The starting design is a 94-residue minibinder that lays two helices across the strands of a bacterial YceI-like lipid/polyisoprenoid-binding protein.

Target sequence: MMFFIVSFSLTGFSATYTIDKDHSSITFKIRHLLTKVQGTFNDFSGEIQYDPDHPETWEVNAVIQTASIDTANVNRDNHLRSPDFFDVEKNPLITFDSVNVDVTDANHAKVNGTLILHGVKKEITLDVDINGVGTDPWGSVKAGFSASAAINRKDFGIVWNEALDSGQFLLGDDVEIRLEIEGLLKK

Starting binder: NEEEDRIIQQKLDLQYDLKQQRMALFEEAREVKKAGGPDAEAQLKAIQEQARKLKREFNDTWIELMAQLAKVKAKNAAASGGKSKKSKKNARNW

Predicted complex (target, then binder):
């Protein structure tokens, strides 16, 4: 064995990014009366596989701490944590776990996966814009993604509402979801 | 405790195994694509279905692991003096 080179397997080596919570956001909007209430979840983490040359390997697994909900109103946030909504004592986590990724072009993908929310498991699709890969001033490699989805909260058993004197309801059923994600390449 | 650590490690080991199996399937798919031939489309479909089954199993293990880690975190917070919170119905808080 005169020369033994470590044959680097260029295939299968991980292009794994961890979600950079400090430069990412998870935002939702729901109609309240005539306009929309916006909120965030401030505590989340996850991993993203993103090798631009191997789209078949793309995936995401993410977890949100439900108690981190923040609509900038302490009383509303307490209500959202209660059994009327997320019931965070029984449902401390929201998870999204990809199953299939459909690449629609170089900068867009549809990510099909399982959302577990309020203890209910449903398949949803994220519409993802791929914003690119770059290096920050400290030498860290980052990837950027913007994603959106819509869900009906009743599909997840979150049905609290209040009837108005007009016969309309205080809250909408549809929840708009917006994700702005930076991933930090794992070493 | 040692039981909790062992359960977590077992799930980590399973995740690693499932990921290695999926990487091997992706490599096999690349080989089939490169070679081509009359059976390539059927072979790729079978490989993709197998990879999706393994991904679902990986996802289940990951979810269980996240739940276990959350339990340990909550237990440690309670041990250091964390207290339960009160909830109530507050329709007018909206």
């Amino acid at each position: 064995m005169m020369f033994f080179i470590v044959s680097f397997s260029l295939t299968g080596f991980s292009a794994t990014y961890t979600i950079d919570k400090d430069h990412s956001s998870i935002t939702f909007k729901i109609r309240h009366l005539l306009t929309k209430v916006q909120g965030t979840f401030n505590d989340f983490s996850g991993e993203i596989q993103y090798d631009p040359d191997h789209p078949e390997t793309w995936e995401v697994n993410a977890v949100i701490q439900t108690a981190s909900i923040d609509t900038a109103n302490v009383n509303r946030d307490n209500h959202l944590r209660s059994p009327d909504f997320f019931d965070v004592e029984k449902n401390p986590l929201i998870t999204f776990d990809s199953v299939n990724v459909d690449v629609t072009d170089a900068n867009h993908a549809k990510v099909n996966g399982t959302l577990i929310l309020h203890g209910v498991k449903k398949e949803i699709t994220l519409d993802v814009d791929i914003n690119g890969v770059g290096t920050d001033p400290w030498g860290s490699v980052k990837a950027g993604f913007s994603a959106s989805a819509a869900i009906n909260r009743k599909d997840f058993g979150i049905v609290w509402n209040e009837a108005l004197d007009s016969g309309q309801f205080l809250l909408g059923d549809d929840v708009e979801i917006r994700l702005e994600i930076e991933g930090l390449l794992k070493k | 405790n040692e039981e909790e650590d062992r359960i977590i490690q077992q799930k980590l080991d399973l995740q690693y195994d499932l990921k290695q199996q999926r990487m091997a399937l992706f490599e096999e798919a690349r080989e089939v694509k490169k070679a081509g031939g009359p059976d390539a489309e059927a072979q790729l479909k079978a490989i993709q279905e197998q990879a999706r089954k393994l991904k679902r199993e990986f996802n289940d293990t990951w979810i269980e692991l996240m739940a276990q880690l959350a339990k340990v975190k909550a237990k440690n917070a309670a041990a250091s003096g964390g207290k339960s919170k009160k909830s109530k119905k507050n329709a007018r808080n909206w």

Binder helix 1 forms salt bridges to target Glu56 and Glu59, helix 2 covers the surface around target Asn61 and Asp97, and the tail places Trp94 among target His32, Leu80, Phe85, Trp160 and Leu171. All structures and outcomes here are computed, and none has been checked by experiment. Substitutions are always in the binder, and each variant is built on and compared with the reference, the best design so far.

Arg22Lys/Asn59His changes an arginine paired with target Glu59 and an asparagine that hydrogen-bonds to target Asn61 and the Ser98 backbone. The variant is predicted to be far inferior to the reference. It has no reliable placement, perhaps because lysine's shorter reach or histidine's ring upsets those polar contacts.

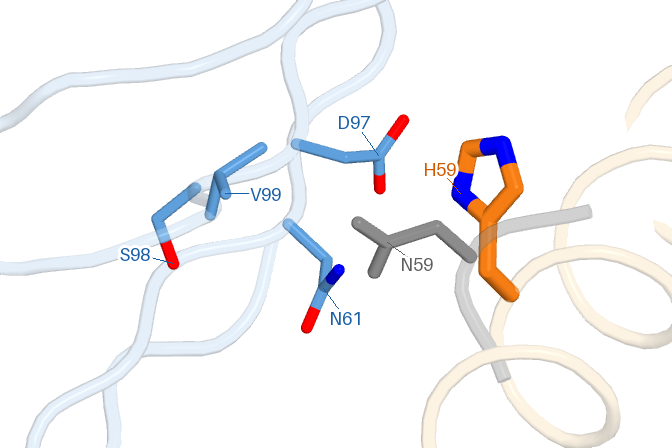
Asn59His near target Asn61, Asp97 and Ser98, with the old side chain gray, the new one orange and target residues blue. Each close-up shows one of several predicted models, with close polar atoms joined by dashes; some don't hold up in repeat predictions, and the text doesn't count them.

In Arg30Lys/Ile63Ala, the arginine touches target His54 and pairs with Glu56, while the isoleucine rests on target Asp97 and Ile116. The computed effect on binding is unfavorable. Lys30 keeps His54 but loses the salt bridge, Ala63 only grazes the target, and the binder shifts. Either shorter side chain could be responsible.

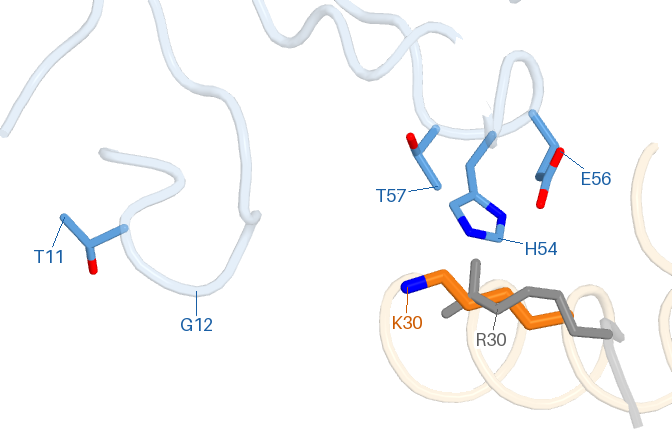
Arg30Lys beside target His54, Glu56 and Thr57.

Arg56Glu/Asn59Lys replaces an arginine lying against target Val99, along with the hydrogen-bonding asparagine. Binding should be much weaker. No dependable complex emerges. Lysine may be too long for the asparagine's bonds, and glutamate brings negative charge to an already acidic face.

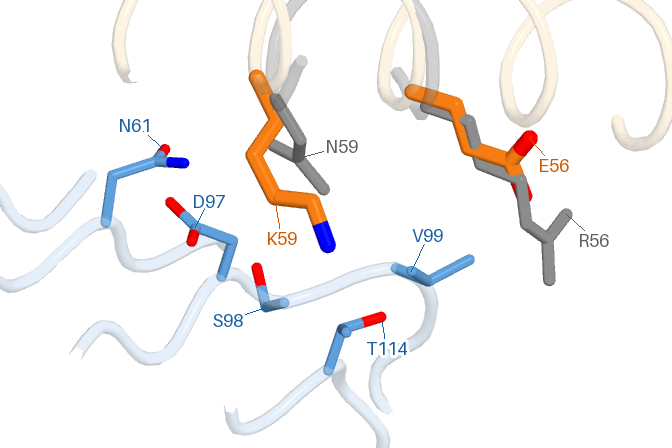
Arg56Glu and Asn59Lys, overlaid on the reference pose, near target Asn61, Asp97 and Val99.

Arg22Asn/Arg52Lys/Arg56Gln removes arginines that contact target Glu59, Asn100 and Val99, respectively. Modeling suggests that this loosens binding greatly. The binder's position becomes uncertain. Asparagine cannot form the Glu59 salt bridge, a plausible cause, though the other substitutions may contribute.

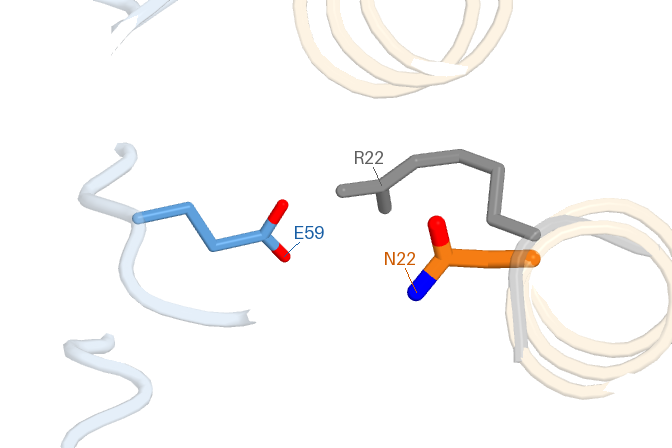
Arg22Asn, overlaid on the reference pose, opposite target Glu59.

Arg30Lys/Ile63Pro/Asn90Ser alters the partner of target Glu56, the isoleucine on target Asp97 and Ile116, and a tail residue that brushes target His79. Predicted affinity is lower. The binder shifts, Lys30 pairs with target Asp51 instead, and Ser90 rests on His79. Pro63 has no lasting contact and probably distorts helix 2.

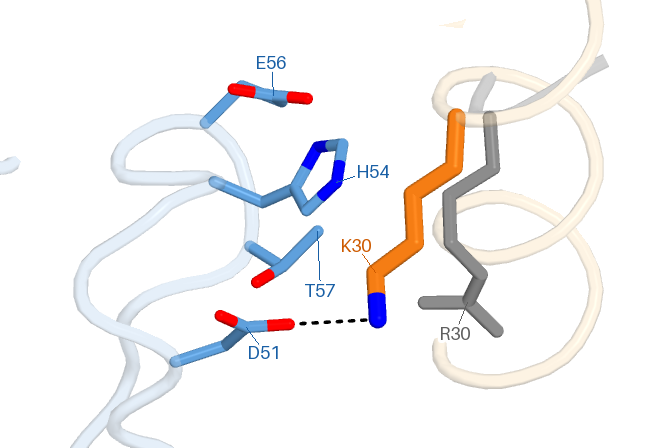
Arg30Lys near target Asp51, His54 and Glu56, with the earlier binder overlaid on the new pose.

In Leu12Lys/Lys19Arg/Lys88Arg, the leucine has no steady partner, Lys19 skims target Gln49, and Lys88 skims target His79 and Ser82. The result is presumably a far poorer binder. The new side chains make little or no contact, while the pose moves and binder Asn59 loses target Asn61 and Asp97. The contacts do not reveal which substitution causes the move.

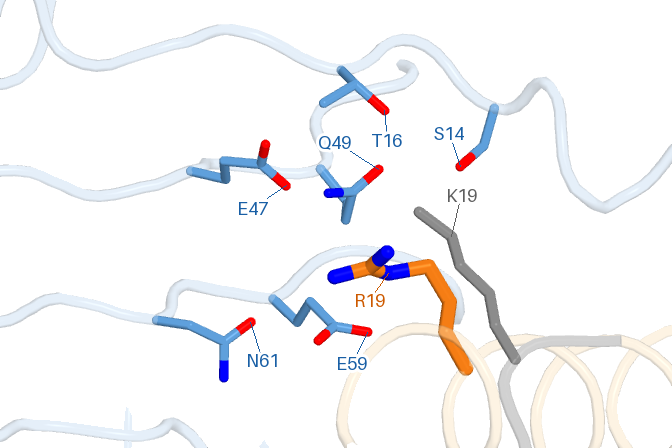
Lys19Arg near target Glu47, Gln49 and Glu59.

Phe26Val/Ala91Thr changes a ring lying on target Glu56 and Thr57 and an alanine against target Trp160. The prediction is neutral. Val26 keeps only Thr57, and Thr91 makes no steady contact, so neither the aromatic ring nor the alanine's contact appears essential.

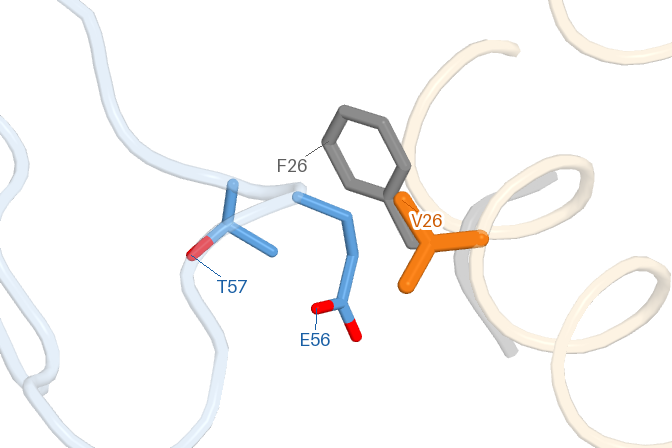
Phe26Val beside target Glu56 and Thr57.

Met66Gln/Ala70His modifies helix 2 where it meets target Val63 and Leu93, respectively. Binding is expected to be tighter, and this variant becomes the reference. Gln66 retains Val63, while His70 spans Leu93 and target Pro92. The larger ring may cover surface that alanine leaves open, although the substitutions are not tested separately and contacts elsewhere also rearrange.

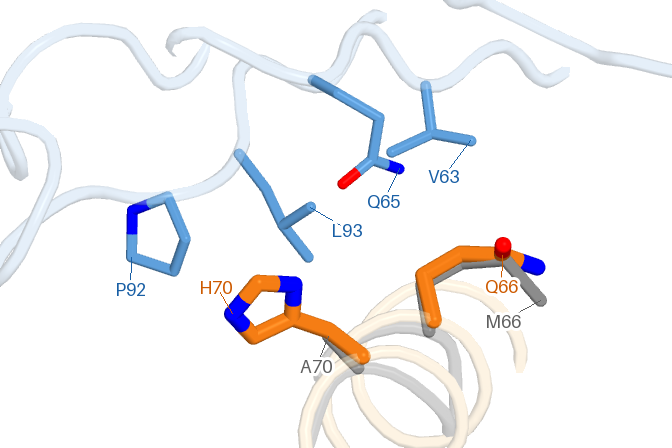
Met66Gln and Ala70His against target Val63, Gln65, Pro92 and Leu93.

Phe26Trp/Phe58Pro/Ile63Phe changes residues that lie on target Glu56 and Thr57, graze target Glu59 and Asn61, and touch target Asp97, respectively. The model indicates much looser binding. It finds no trustworthy arrangement. Proline probably disrupts helix 2, and either enlarged side chain could crowd the interface.

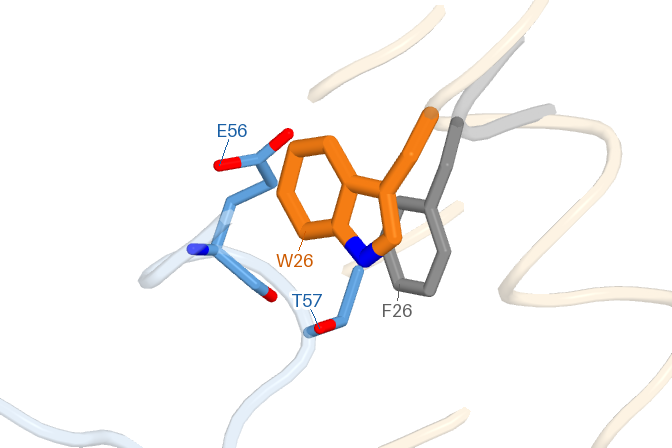
Phe26Trp, overlaid on the reference pose, beside target Glu56 and Thr57.

Asn59Val/Asn90Ser replaces the asparagine bonded to target Asn61 and Ser98, plus a tail residue with no steady partner. Computed affinity is far lower. Val59 still touches target Asp97 but loses the hydrogen bonds, while Ser90 just brushes target His79. As with histidine and lysine, the likely problem at position 59 is the loss of asparagine's compact amide.

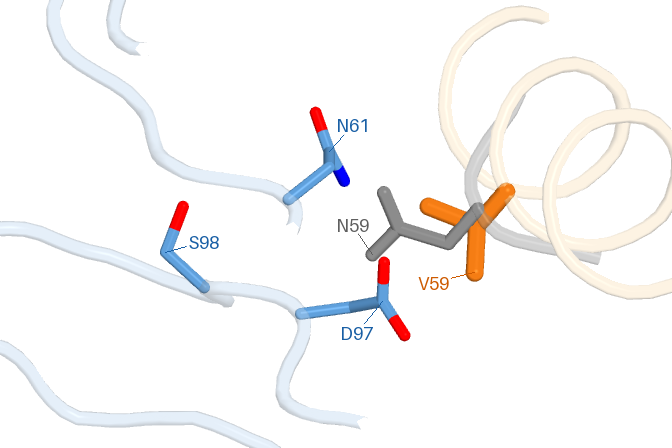
Asn59Val beside target Asn61, Asp97 and Ser98.

Ile63Trp/Ser87Asn changes the isoleucine on target Asp97 and a serine that skims target Asn78. The variant is predicted to fall well below the reference. Asn87 makes the same faint contact, while Trp63 leaves Asp97 for target Leu93, Thr95 and Ile116. The broader contact does not explain the loss, though the bulky ring may fit poorly here.

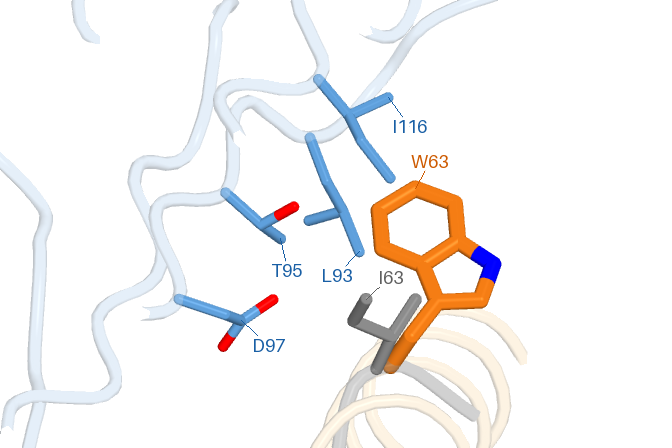
Ile63Trp among target Leu93, Thr95, Asp97 and Ile116.

In Lys19Arg/Phe26Leu/Arg56Tyr, the reference lysine hydrogen-bonds to target Thr16, the phenylalanine covers target Glu56 and Thr57, and the arginine now lacks a steady partner. The computed verdict is favorable, and this variant becomes the reference. Arg19 touches target Gln49 and pairs with Glu59, Leu26 keeps the phenylalanine's contacts, and Tyr56 rests on target Val99. The salt bridge and nonpolar contact may both help. Lys19Arg also appears in a much poorer variant, without that bridge, so any benefit seems to depend on context.

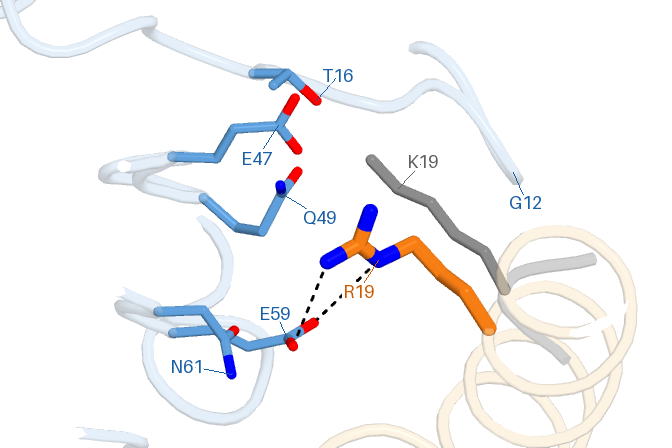
Lys19Arg near target Thr16, Gln49 and Glu59.

Gln15Lys/Ala67Leu changes a glutamine with no lasting contact and an alanine that grazes target Leu93. Binding should be about the same, and the reference stays. Lys15 and binder Arg19 pair with target Glu47, and Leu67 settles against Leu93. Why these contacts bring no clear gain is not evident.

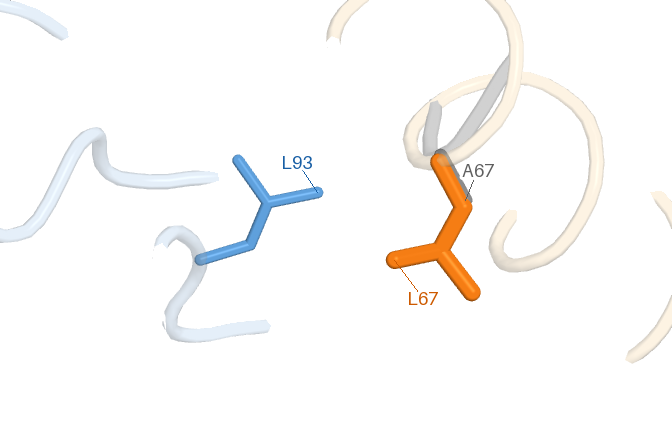
Ala67Leu beside target Leu93.

Leu14Lys/Glu27Ala/Ser80Thr involves helical positions with no steady hold on the target. The modeled complex suggests essentially unchanged binding. The replacements also stay out of contact, which probably explains the tolerance.

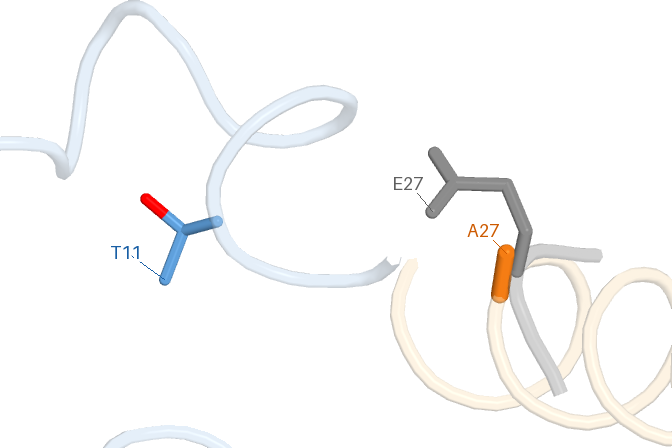
Glu27Ala and target Thr11.

In Ile63Val/Lys85Ala/Asn90Ile, the isoleucine now touches target Thr95 and Asp97, the lysine has no steady partner, and the asparagine brushes target His79. Predicted affinity is about level. The new valine keeps Thr95 and trades Asp97 for target Ile116, while Ala85 and Ile90 make no lasting contact. Valine's branched shape is probably close enough to isoleucine's.

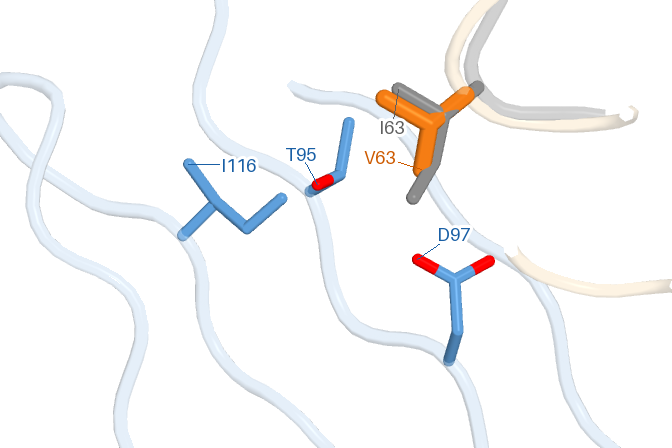
Ile63Val among target Thr95, Asp97 and Ile116.

Lys85Ala/Lys86Leu/Lys89Ala removes tail lysines, of which only Lys89 even grazes the target, at Asp84. The variant is presumably on par with the reference. Leu86 skims the surface, and Ala89 rests on target His79 as binder Asn93 loses its packing there. These charges seem to contribute little.

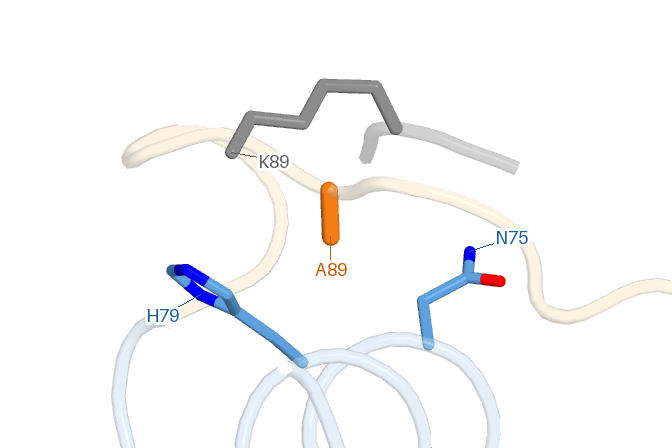
Lys89Ala near target Asn75 and His79, with the earlier binder overlaid on the new pose.

The best design overall carries Lys19Arg/Phe26Leu/Arg56Tyr/Met66Gln/Ala70His. It is predicted to bind better than the starting design, with a confidently modeled interface.

Final binder: NEEEDRIIQQKLDLQYDLRQQRMALLEEAREVKKAGGPDAEAQLKAIQEQARKLKYEFNDTWIELQAQLHKVKAKNAAASGGKSKKSKKNARNW

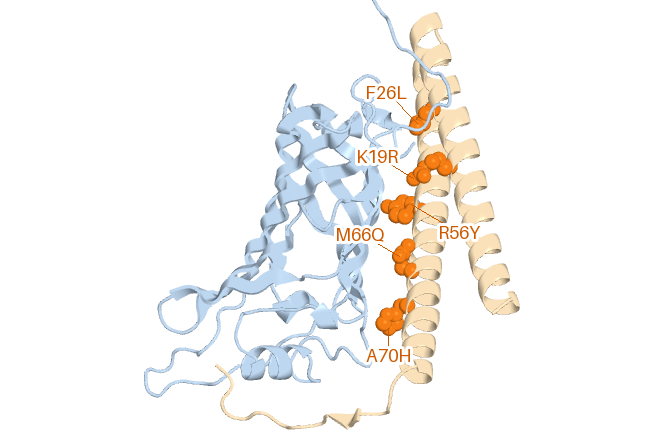
The final complex, with the target pale blue, the binder pale orange and side chains that differ from the start as orange spheres.

On helix 1, the predictions favor arginines at positions 19 and 22 facing target Glu59, and at 30 facing target Glu56. Position 26 suits leucine against target Thr57 and tolerates valine. On helix 2, they favor Asn59 for hydrogen bonds to target Asn61 and Ser98, a medium branched side chain at 63, Tyr56 over target Val99, and Gln66 with His70 along target Val63, Pro92 and Leu93. Binder Trp62, on the target's strands, and Trp94, in a largely nonpolar cluster, make broad contacts but are never varied, so their importance is inferred from structure alone.

The predictions argue against replacing binder Asn59 or Arg22, putting alanine or an aromatic ring at 63, or introducing proline into helix 2, although each is seen only alongside other substitutions. The tail lysines at 85, 86 and 89 appear replaceable, and added contacts at the edge of the interface do not by themselves improve predicted binding.